The target is a His/Gly/Thr/Pro-type tRNA ligase C-terminal domain-containing protein from Alphaproteobacteria.

Target sequence: MMLCNEPAPPPRPVVIAPLGAAAESKALGIARVLRRDGIAVEQDYRGNMKRRMQRANKVNARAVIILGDDELTKGVAQLKDLDSGTQREVPLDGLAAALKV

Starting nanobody, numbered sequentially along the chain: QVQLVETGGGLVQAGGSLRLSCAASGSTFDIYLMGWFRQAPGKEREFVATITPGHGNTYYADSVKGRFTISRDNGKNMVYLQMHSLKPEDTAIYYCAANDISNDWRSGDDAYWGQGTQVTVSS

Predicted starting complex, target first:
């Protein structure tokens, strides 16, 4: 019987990486929805995408949501899984489901 | 910029074990997502395993999960694939790969590939 558990490791964040002002504004809403569903979220809007991916890896993120003007026009985001190194397109309204563990 | 050399392939009986090694030289090894892929005759190259830089998170194809272990030694610029419980279906040329973490393995991005090492599993 175990009445005292070790602390759970902190949840690995998902990083939202918006490209441009419209995507940055949209990212606020996306973060709110994902956090409501219990997903740990950080936003990174600094520098080029390569540097953002490096920072995401450094903070042990499990995924990066990439969102630019083209994605906004299509109503999608690019979802990069940092462990597998693969990327796929996901509708904005499907992001929470795609990220549930 | 990055050169990758695989060793450790060979012929092994089903149920056996092998350890593949990948030596990296050139650019700084410790910033790359490292992976193993394999290609059997007449098939497309398929993903086997990856290991992230820094934190060392691992990801495996379902077909090898529980049997194969990827690891890296940043001090020696080495990546390993420890293979156990080998099956004839594991017969393939195994490739070490290095990718910038911003790239997708399948997008035609600038990944670096070794020349491969043959693994043959006899029944």

All structures and outcomes here are computed predictions, and none has been tested by experiment.

## Design 1: p.His55Met and p.Ile101Val

In the starting nanobody, His55 in CDR2 hydrogen-bonds to the backbone of target Asn57 and Lys58 and rests against Asn60. Ile101 in CDR3 contacts target Met53, Gln54, Asn57 and Leu82, and its backbone bonds to Lys80.

Predicted affinity falls sharply with the two substitutions, and the nanobody can no longer be placed reliably on the target. Methionine lacks histidine's hydrogen-bonding groups and valine has less reach than isoleucine, so either could be responsible. The starting sequence remains the working design.

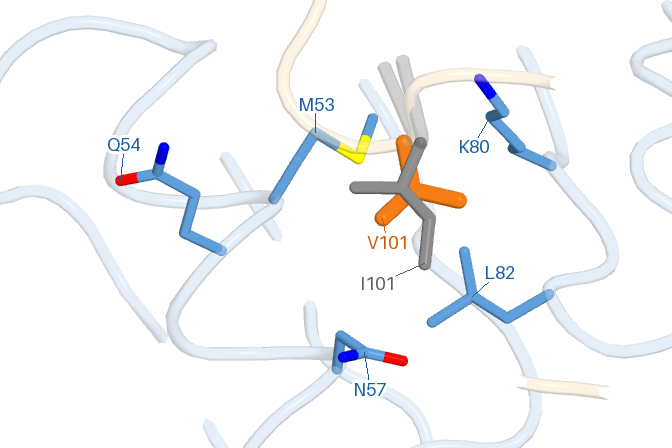
The p.Ile101Val substitution, with the old side chain in gray, the new one in orange, and target Met53, Gln54, Asn57, Lys80 and Leu82 in blue. Throughout, dashed lines are the polar contacts of just the one model drawn; some don't hold up in repeat predictions, and the text doesn't count them.

## Design 2: p.Thr50Ser and p.Tyr59Ser

Both positions lie in CDR2. Thr50 hydrogen-bonds to the backbone of target Asp83, while Tyr59 lies against target Asp83 and Ser84.

The modelled interaction gets weaker, and the pair is dropped. The serines preserve those contacts, and binder Thr52 now meets target Asp83, but smaller side chains may cover this patch less fully.

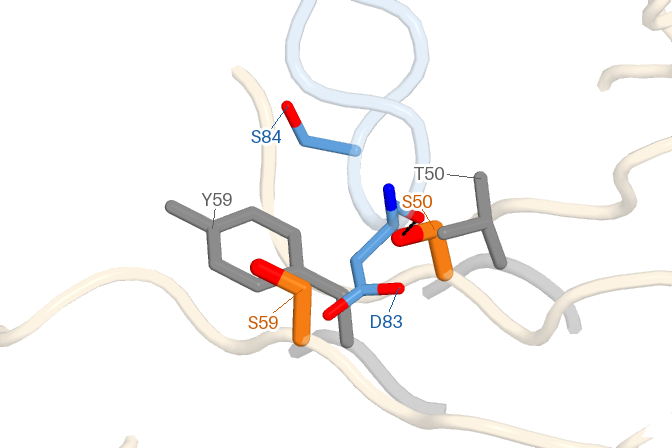
The p.Tyr59Ser and p.Thr50Ser substitutions beside target Asp83 and Ser84.

## Design 3: p.Pro53Trp and p.Ile101Leu

Pro53 in CDR2 touches target Asn57 and bonds to it through the binder's backbone. Binder Ile101 spans the target helix carrying Met53, Gln54 and Asn57, and also reaches Lys80 and Leu82.

Predicted binding is reduced, so neither is kept. Trp53 finds no lasting partner, and Leu101 retains only target Asn57. Packing is also lost between binder Asp100 and target Lys50, and between binder Trp105 and target Gly85. One or both new shapes probably fit poorly along the helix.

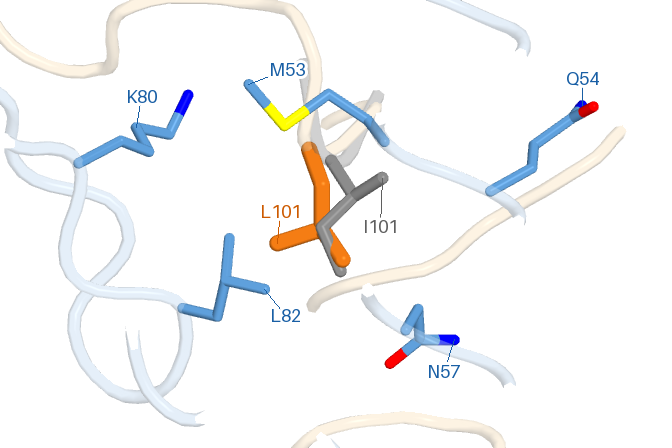
The p.Ile101Leu substitution among target Met53, Gln54, Asn57, Lys80 and Leu82.

## Design 4: p.Leu33Ile and p.Asn57Pro

Leu33 in CDR1 only grazes target Leu82, Asp83 and Gly85. The binder's own Asn57, in CDR2, hydrogen-bonds to target Asn60.

The predicted effect is strongly negative, and the working design stands. No dependable bound arrangement emerges. Proline removes the side-chain amide and may distort CDR2, though the isoleucine could also contribute.

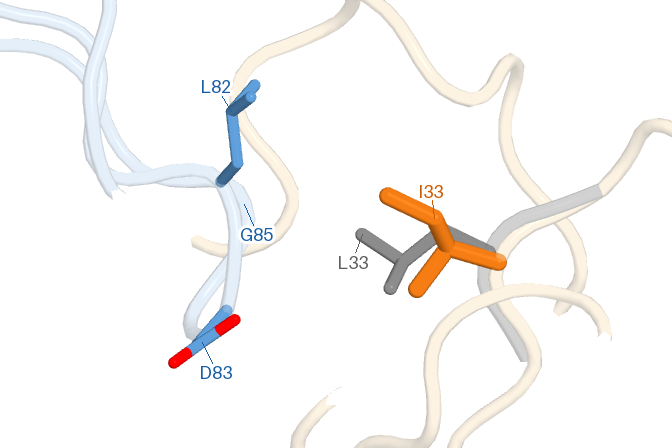
The p.Leu33Ile substitution, laid onto the earlier pose, near target Leu82, Asp83 and Gly85.

## Design 5: p.Asn57Thr

Binder Asn57, the hydrogen-bond partner of target Asn60, now changes alone.

Predicted affinity drops steeply, and the substitution is rejected. Again the complex is too uncertain to show new contacts. Threonine is polar but shorter and branched near the backbone, which suggests that this site depends on asparagine's particular geometry.

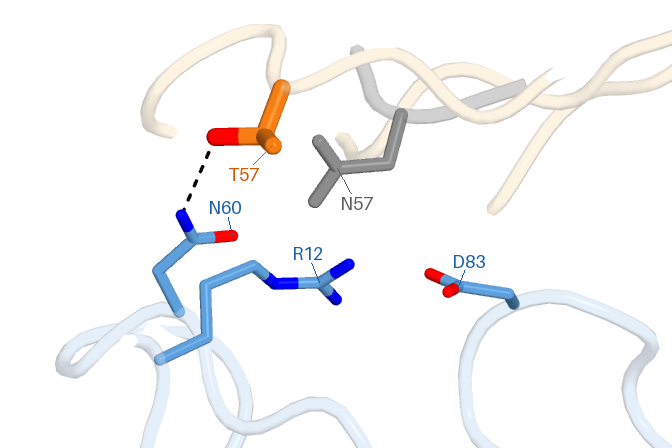
The p.Asn57Thr substitution with target Arg12, Asn60 and Asp83.

## Design 6: p.Tyr59Phe

This substitution removes only the hydroxyl from binder Tyr59, which rests on target Asp83 and Ser84.

Predicted binding is reduced, so tyrosine stays. Phenylalanine touches the same residues, and the contacts do not explain the loss. The hydroxyl may simply suit these polar surroundings.

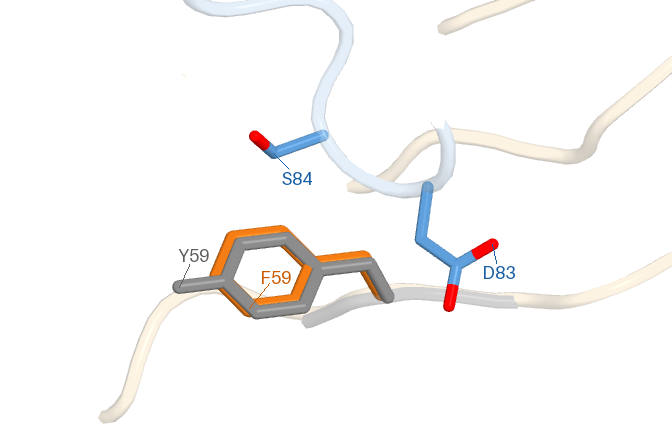
The p.Tyr59Phe substitution next to target Asp83 and Ser84.

## Design 7: p.Phe29Ser and p.Gly54Leu

Neither Phe29 in CDR1 nor Gly54 in CDR2 has a consistent contact with the target.

The modelled interaction gets stronger, and this becomes the working design. Leu54 settles against target Asn57, while Ser29 remains out of contact. The nanobody shifts: its Asp30 gains a salt bridge to target Lys50 and a hydrogen bond to Gln54, and its Tyr32 meets target Lys80.

In exchange, binder Pro53 and His55 lose their bonds to target Asn57 and Lys58 respectively, and binder Tyr59 leaves target Ser84. The added packing and new CDR1 contacts plausibly outweigh these losses, but this design cannot divide the credit between its substitutions.

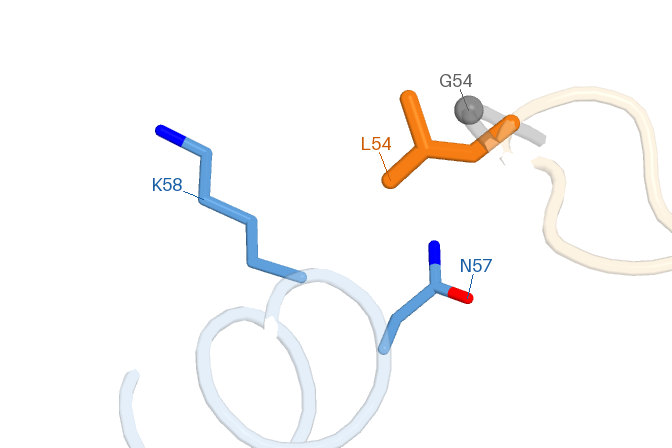
The p.Gly54Leu substitution beside target Asn57 and Lys58.

## Design 8: p.Ser29Phe and p.Ser107Arg

Phenylalanine returns to binder position 29, and arginine enters CDR3. Neither outgoing serine holds a target contact.

Predicted binding is greatly reduced, and both serines are retained. The new residues also lack stable partners, yet the CDR1 contacts just gained by Asp30 and Tyr32 vanish while some starting contacts return. Ser29 may help CDR1 approach the target, although an effect of the added charge cannot be excluded.

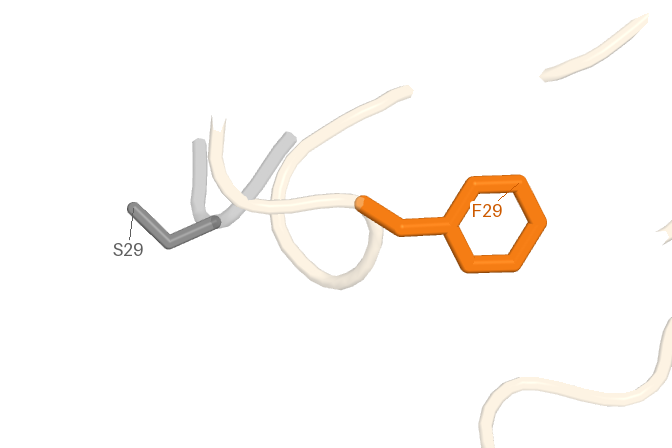
The p.Ser29Phe substitution, with the old binder laid onto the new pose and no target residue near enough to draw.

## Design 9: p.Tyr32Thr and p.Trp105Ala

Tyr32 in CDR1 contacts target Lys80, Leu82 and Gly85. In the working design, Trp105 in CDR3 nestles against target Leu19, Met49, Ile66 and Gln78, with a backbone hydrogen bond to Gln87.

The modelled interaction gets much weaker, and the pair is discarded. The nanobody moves, leaving Thr32 just brushing target Asn57 and Ala105 skimming target Lys80, Gly85 and Gln87. Binder Leu33 loses its packing too. Uncovering the largely hydrophobic patch beneath Trp105 is a likely cost, though two aromatic side chains go at once.

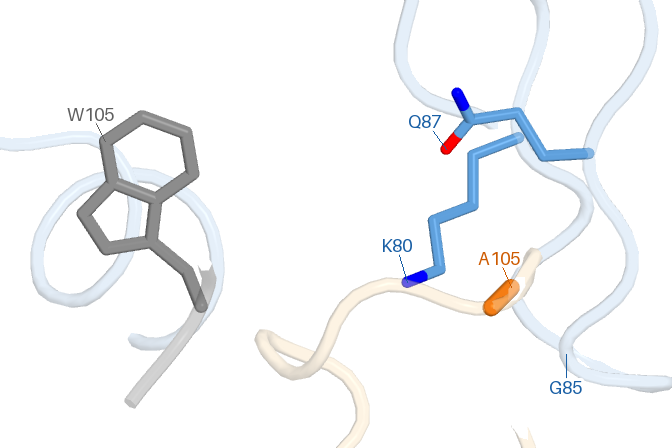
The p.Trp105Ala substitution near target Lys80, Gly85 and Gln87, with the old binder laid onto the new pose.

## Design 10: p.His55Thr

Binder His55 still hydrogen-bonds to the backbone of target Asn57 and leans on Asn60.

Predicted affinity falls, so histidine is kept. Thr55 scarcely reaches target Asn60, and binder Leu54 slides from target Asn57 to Asn60. Binder Asn57 loses its hydrogen bond, and binder Asp30 its salt bridge. Histidine's longer reach seems to hold the surrounding contacts in register.

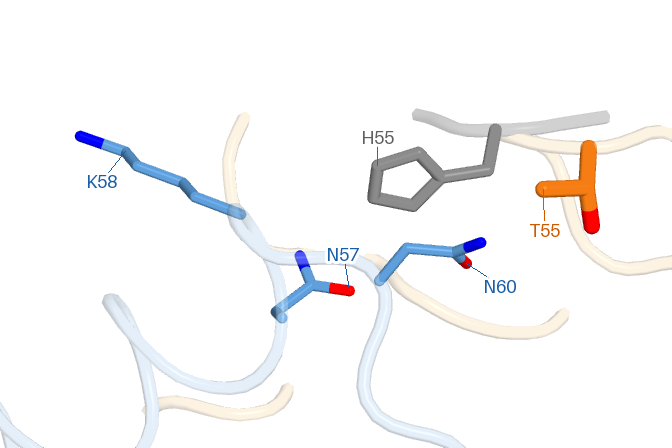
The p.His55Thr substitution with target Asn57, Lys58 and Asn60.

## Design 11: p.Asp30Gln and p.Leu33Gln

In CDR1, Asp30 pairs with target Lys50 and hydrogen-bonds to Gln54, while Leu33 lies against target Asp83 and Ser84.

A large fall in predicted affinity rules out the pair. Gln30 keeps the bond to target Gln54, and Gln33 bonds to the backbone of target Asp83 and Ser84. However, the Lys50 salt bridge disappears, as does one between binder Asp110 and target Lys80. The new hydrogen bonds apparently cannot replace the lost charge pairing and nonpolar packing.

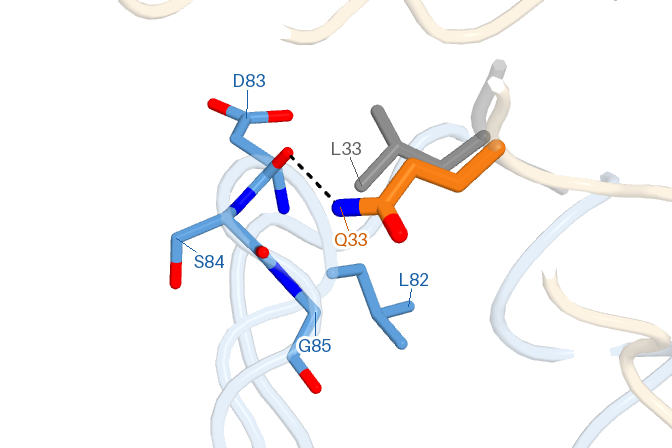
The p.Leu33Gln substitution beside target Leu82, Asp83, Ser84 and Gly85.

## Design 12: p.Asp110Ser

Asp110 in CDR3 forms a salt bridge with target Lys80, and serine removes its charge.

Predicted binding is improved, and the substitution joins the working design. Ser110 has no persistent target contact. Elsewhere, binder Arg106 gains a salt bridge to target Asp70, binder Tyr59 regains target Ser84, and binder Ile101 replaces Ser102 against target Lys50. Binder Asp109 pairs with target Lys80 in this design, so the neighboring charge may be dispensable, and removing it may let CDR3 settle more favorably.

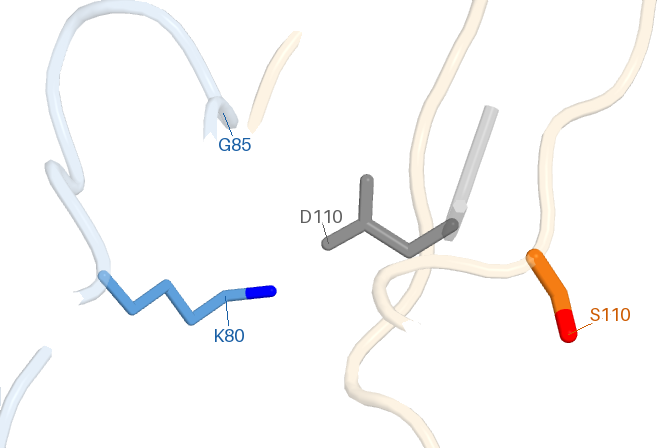
The p.Asp110Ser substitution near target Lys80 and Gly85.

## Design 13: p.Leu33Phe and p.Ser102Asp

Binder Leu33 sits against target Asp83 and Ser84, while Ser102 in CDR3 makes only glancing contact with target Lys50.

The predicted effect is strongly negative, and neither is adopted. Phe33 contacts target Gly85 instead, and Asp102 forms no salt bridge despite the nearby lysine. Binder Ile101 loses target Lys50 and Gln54, and binder Trp105 loses its bond to target Gln87. The larger ring, the new charge or both may displace CDR3.

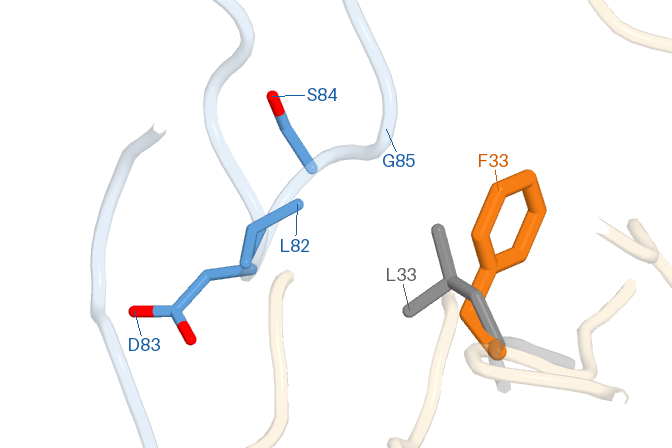
The p.Leu33Phe substitution with target Leu82, Asp83, Ser84 and Gly85.

## Design 14: p.Leu33Ser

Here binder Leu33 changes alone, putting a small polar side chain where it meets target Asp83 and Ser84.

The modelled interaction weakens, so leucine remains. Ser33 hydrogen-bonds to the backbone of target Asp83, and binder Tyr32 picks up target Asn57 and Gly85. As the glutamine variant also suggests, leucine's packing appears more useful here than a hydrogen bond.

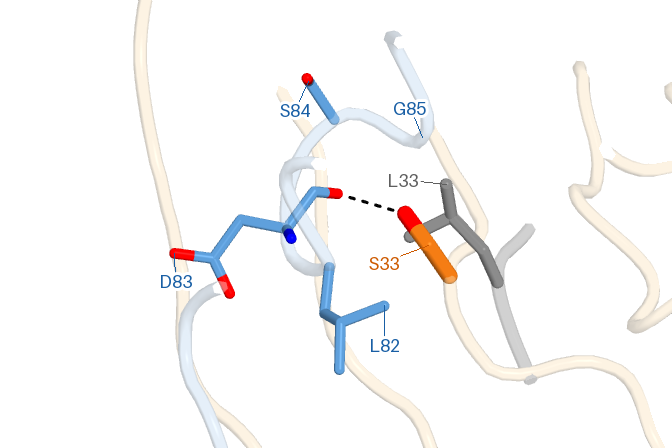
The p.Leu33Ser substitution alongside target Leu82, Asp83, Ser84 and Gly85.

## Design 15: p.Tyr32Arg and p.Arg106Asn

Binder Tyr32 now rests on target Leu82, and Arg106 in CDR3 forms salt bridges with target Asp70 and Glu71.

Predicted affinity falls, leaving the working design as it is. Arg32 lies against target Asn57, and Asn106 has no stable partner. The nanobody shifts, gaining hydrogen bonds from CDR3 but losing its Leu33 packing and the bond from its Asp30 to target Gln54. Losing the salt bridges probably matters, though the two substitutions are not tested separately.

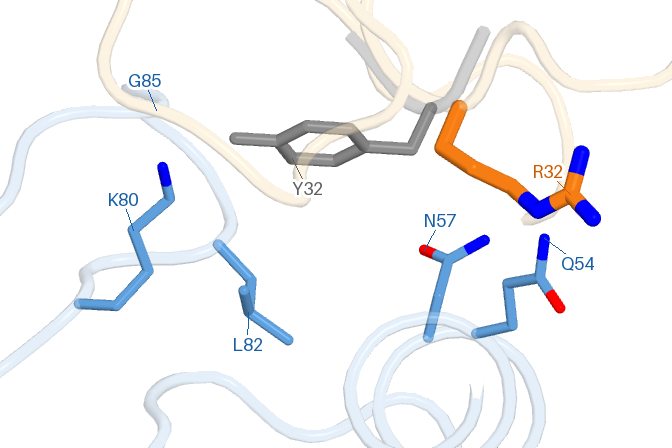
The p.Tyr32Arg substitution among target Gln54, Asn57, Lys80, Leu82 and Gly85.

## Design 16: p.Leu54Gly

Binder Leu54, which lies against target Asn57, reverts to glycine.

Predicted binding is much reduced, and leucine is retained. Gly54 makes no lasting contact with the target. This reversion isolates the contribution of Leu54, which probably comes from covering target Asn57 and perhaps from limiting the flexibility of CDR2.

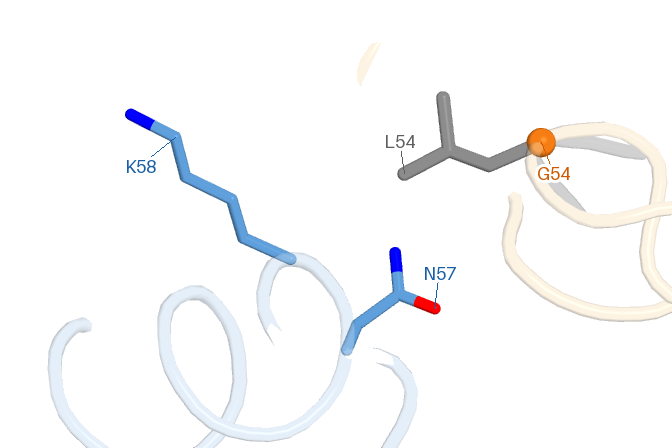
The p.Leu54Gly substitution next to target Asn57 and Lys58.

## The final design and what the predictions favor

Design 12 is the best overall, carrying p.Phe29Ser, p.Gly54Leu and p.Asp110Ser. Its predicted binding is greatly improved over the start, and its interface is modelled with confidence.

Final sequence: QVQLVETGGGLVQAGGSLRLSCAASGSTSDIYLMGWFRQAPGKEREFVATITPLHGNTYYADSVKGRFTISRDNGKNMVYLQMHSLKPEDTAIYYCAANDISNDWRSGDSAYWGQGTQVTVSS

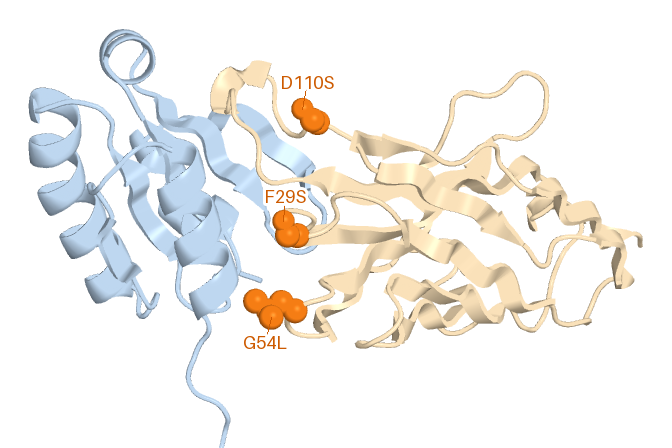
The whole final complex, with the target in pale blue, the binder in pale orange and the side chains that differ from the start as orange spheres.

Around target Asn57 and Asn60, the predictions favor a CDR2 with leucine at position 54 for packing, and histidine at 55 and asparagine at 57 for hydrogen bonds. Against target Asp83 and Ser84, they favor the binder's nonpolar Leu33 and its Tyr59 with the hydroxyl intact. At binder position 110, neutral serine is preferred to aspartate. Single substitutions support each of these choices.

Contacts and paired substitutions suggest the rest less firmly. Binder Ile101 suits the target helix around Met53, binder Tyr32 covers target Leu82, and binder Trp105 supplies a large ring for target Leu19, Met49 and Ile66. The binder's Asp30, Asp109 and Arg106 complement the charges of target Lys50, Lys80 and the Asp70–Glu71 pair respectively, with Ser29 perhaps helping indirectly.

The predictions argue against shrinking the packing side chains, trading them for polar contacts, or assuming that a chemically similar residue will fit equally well.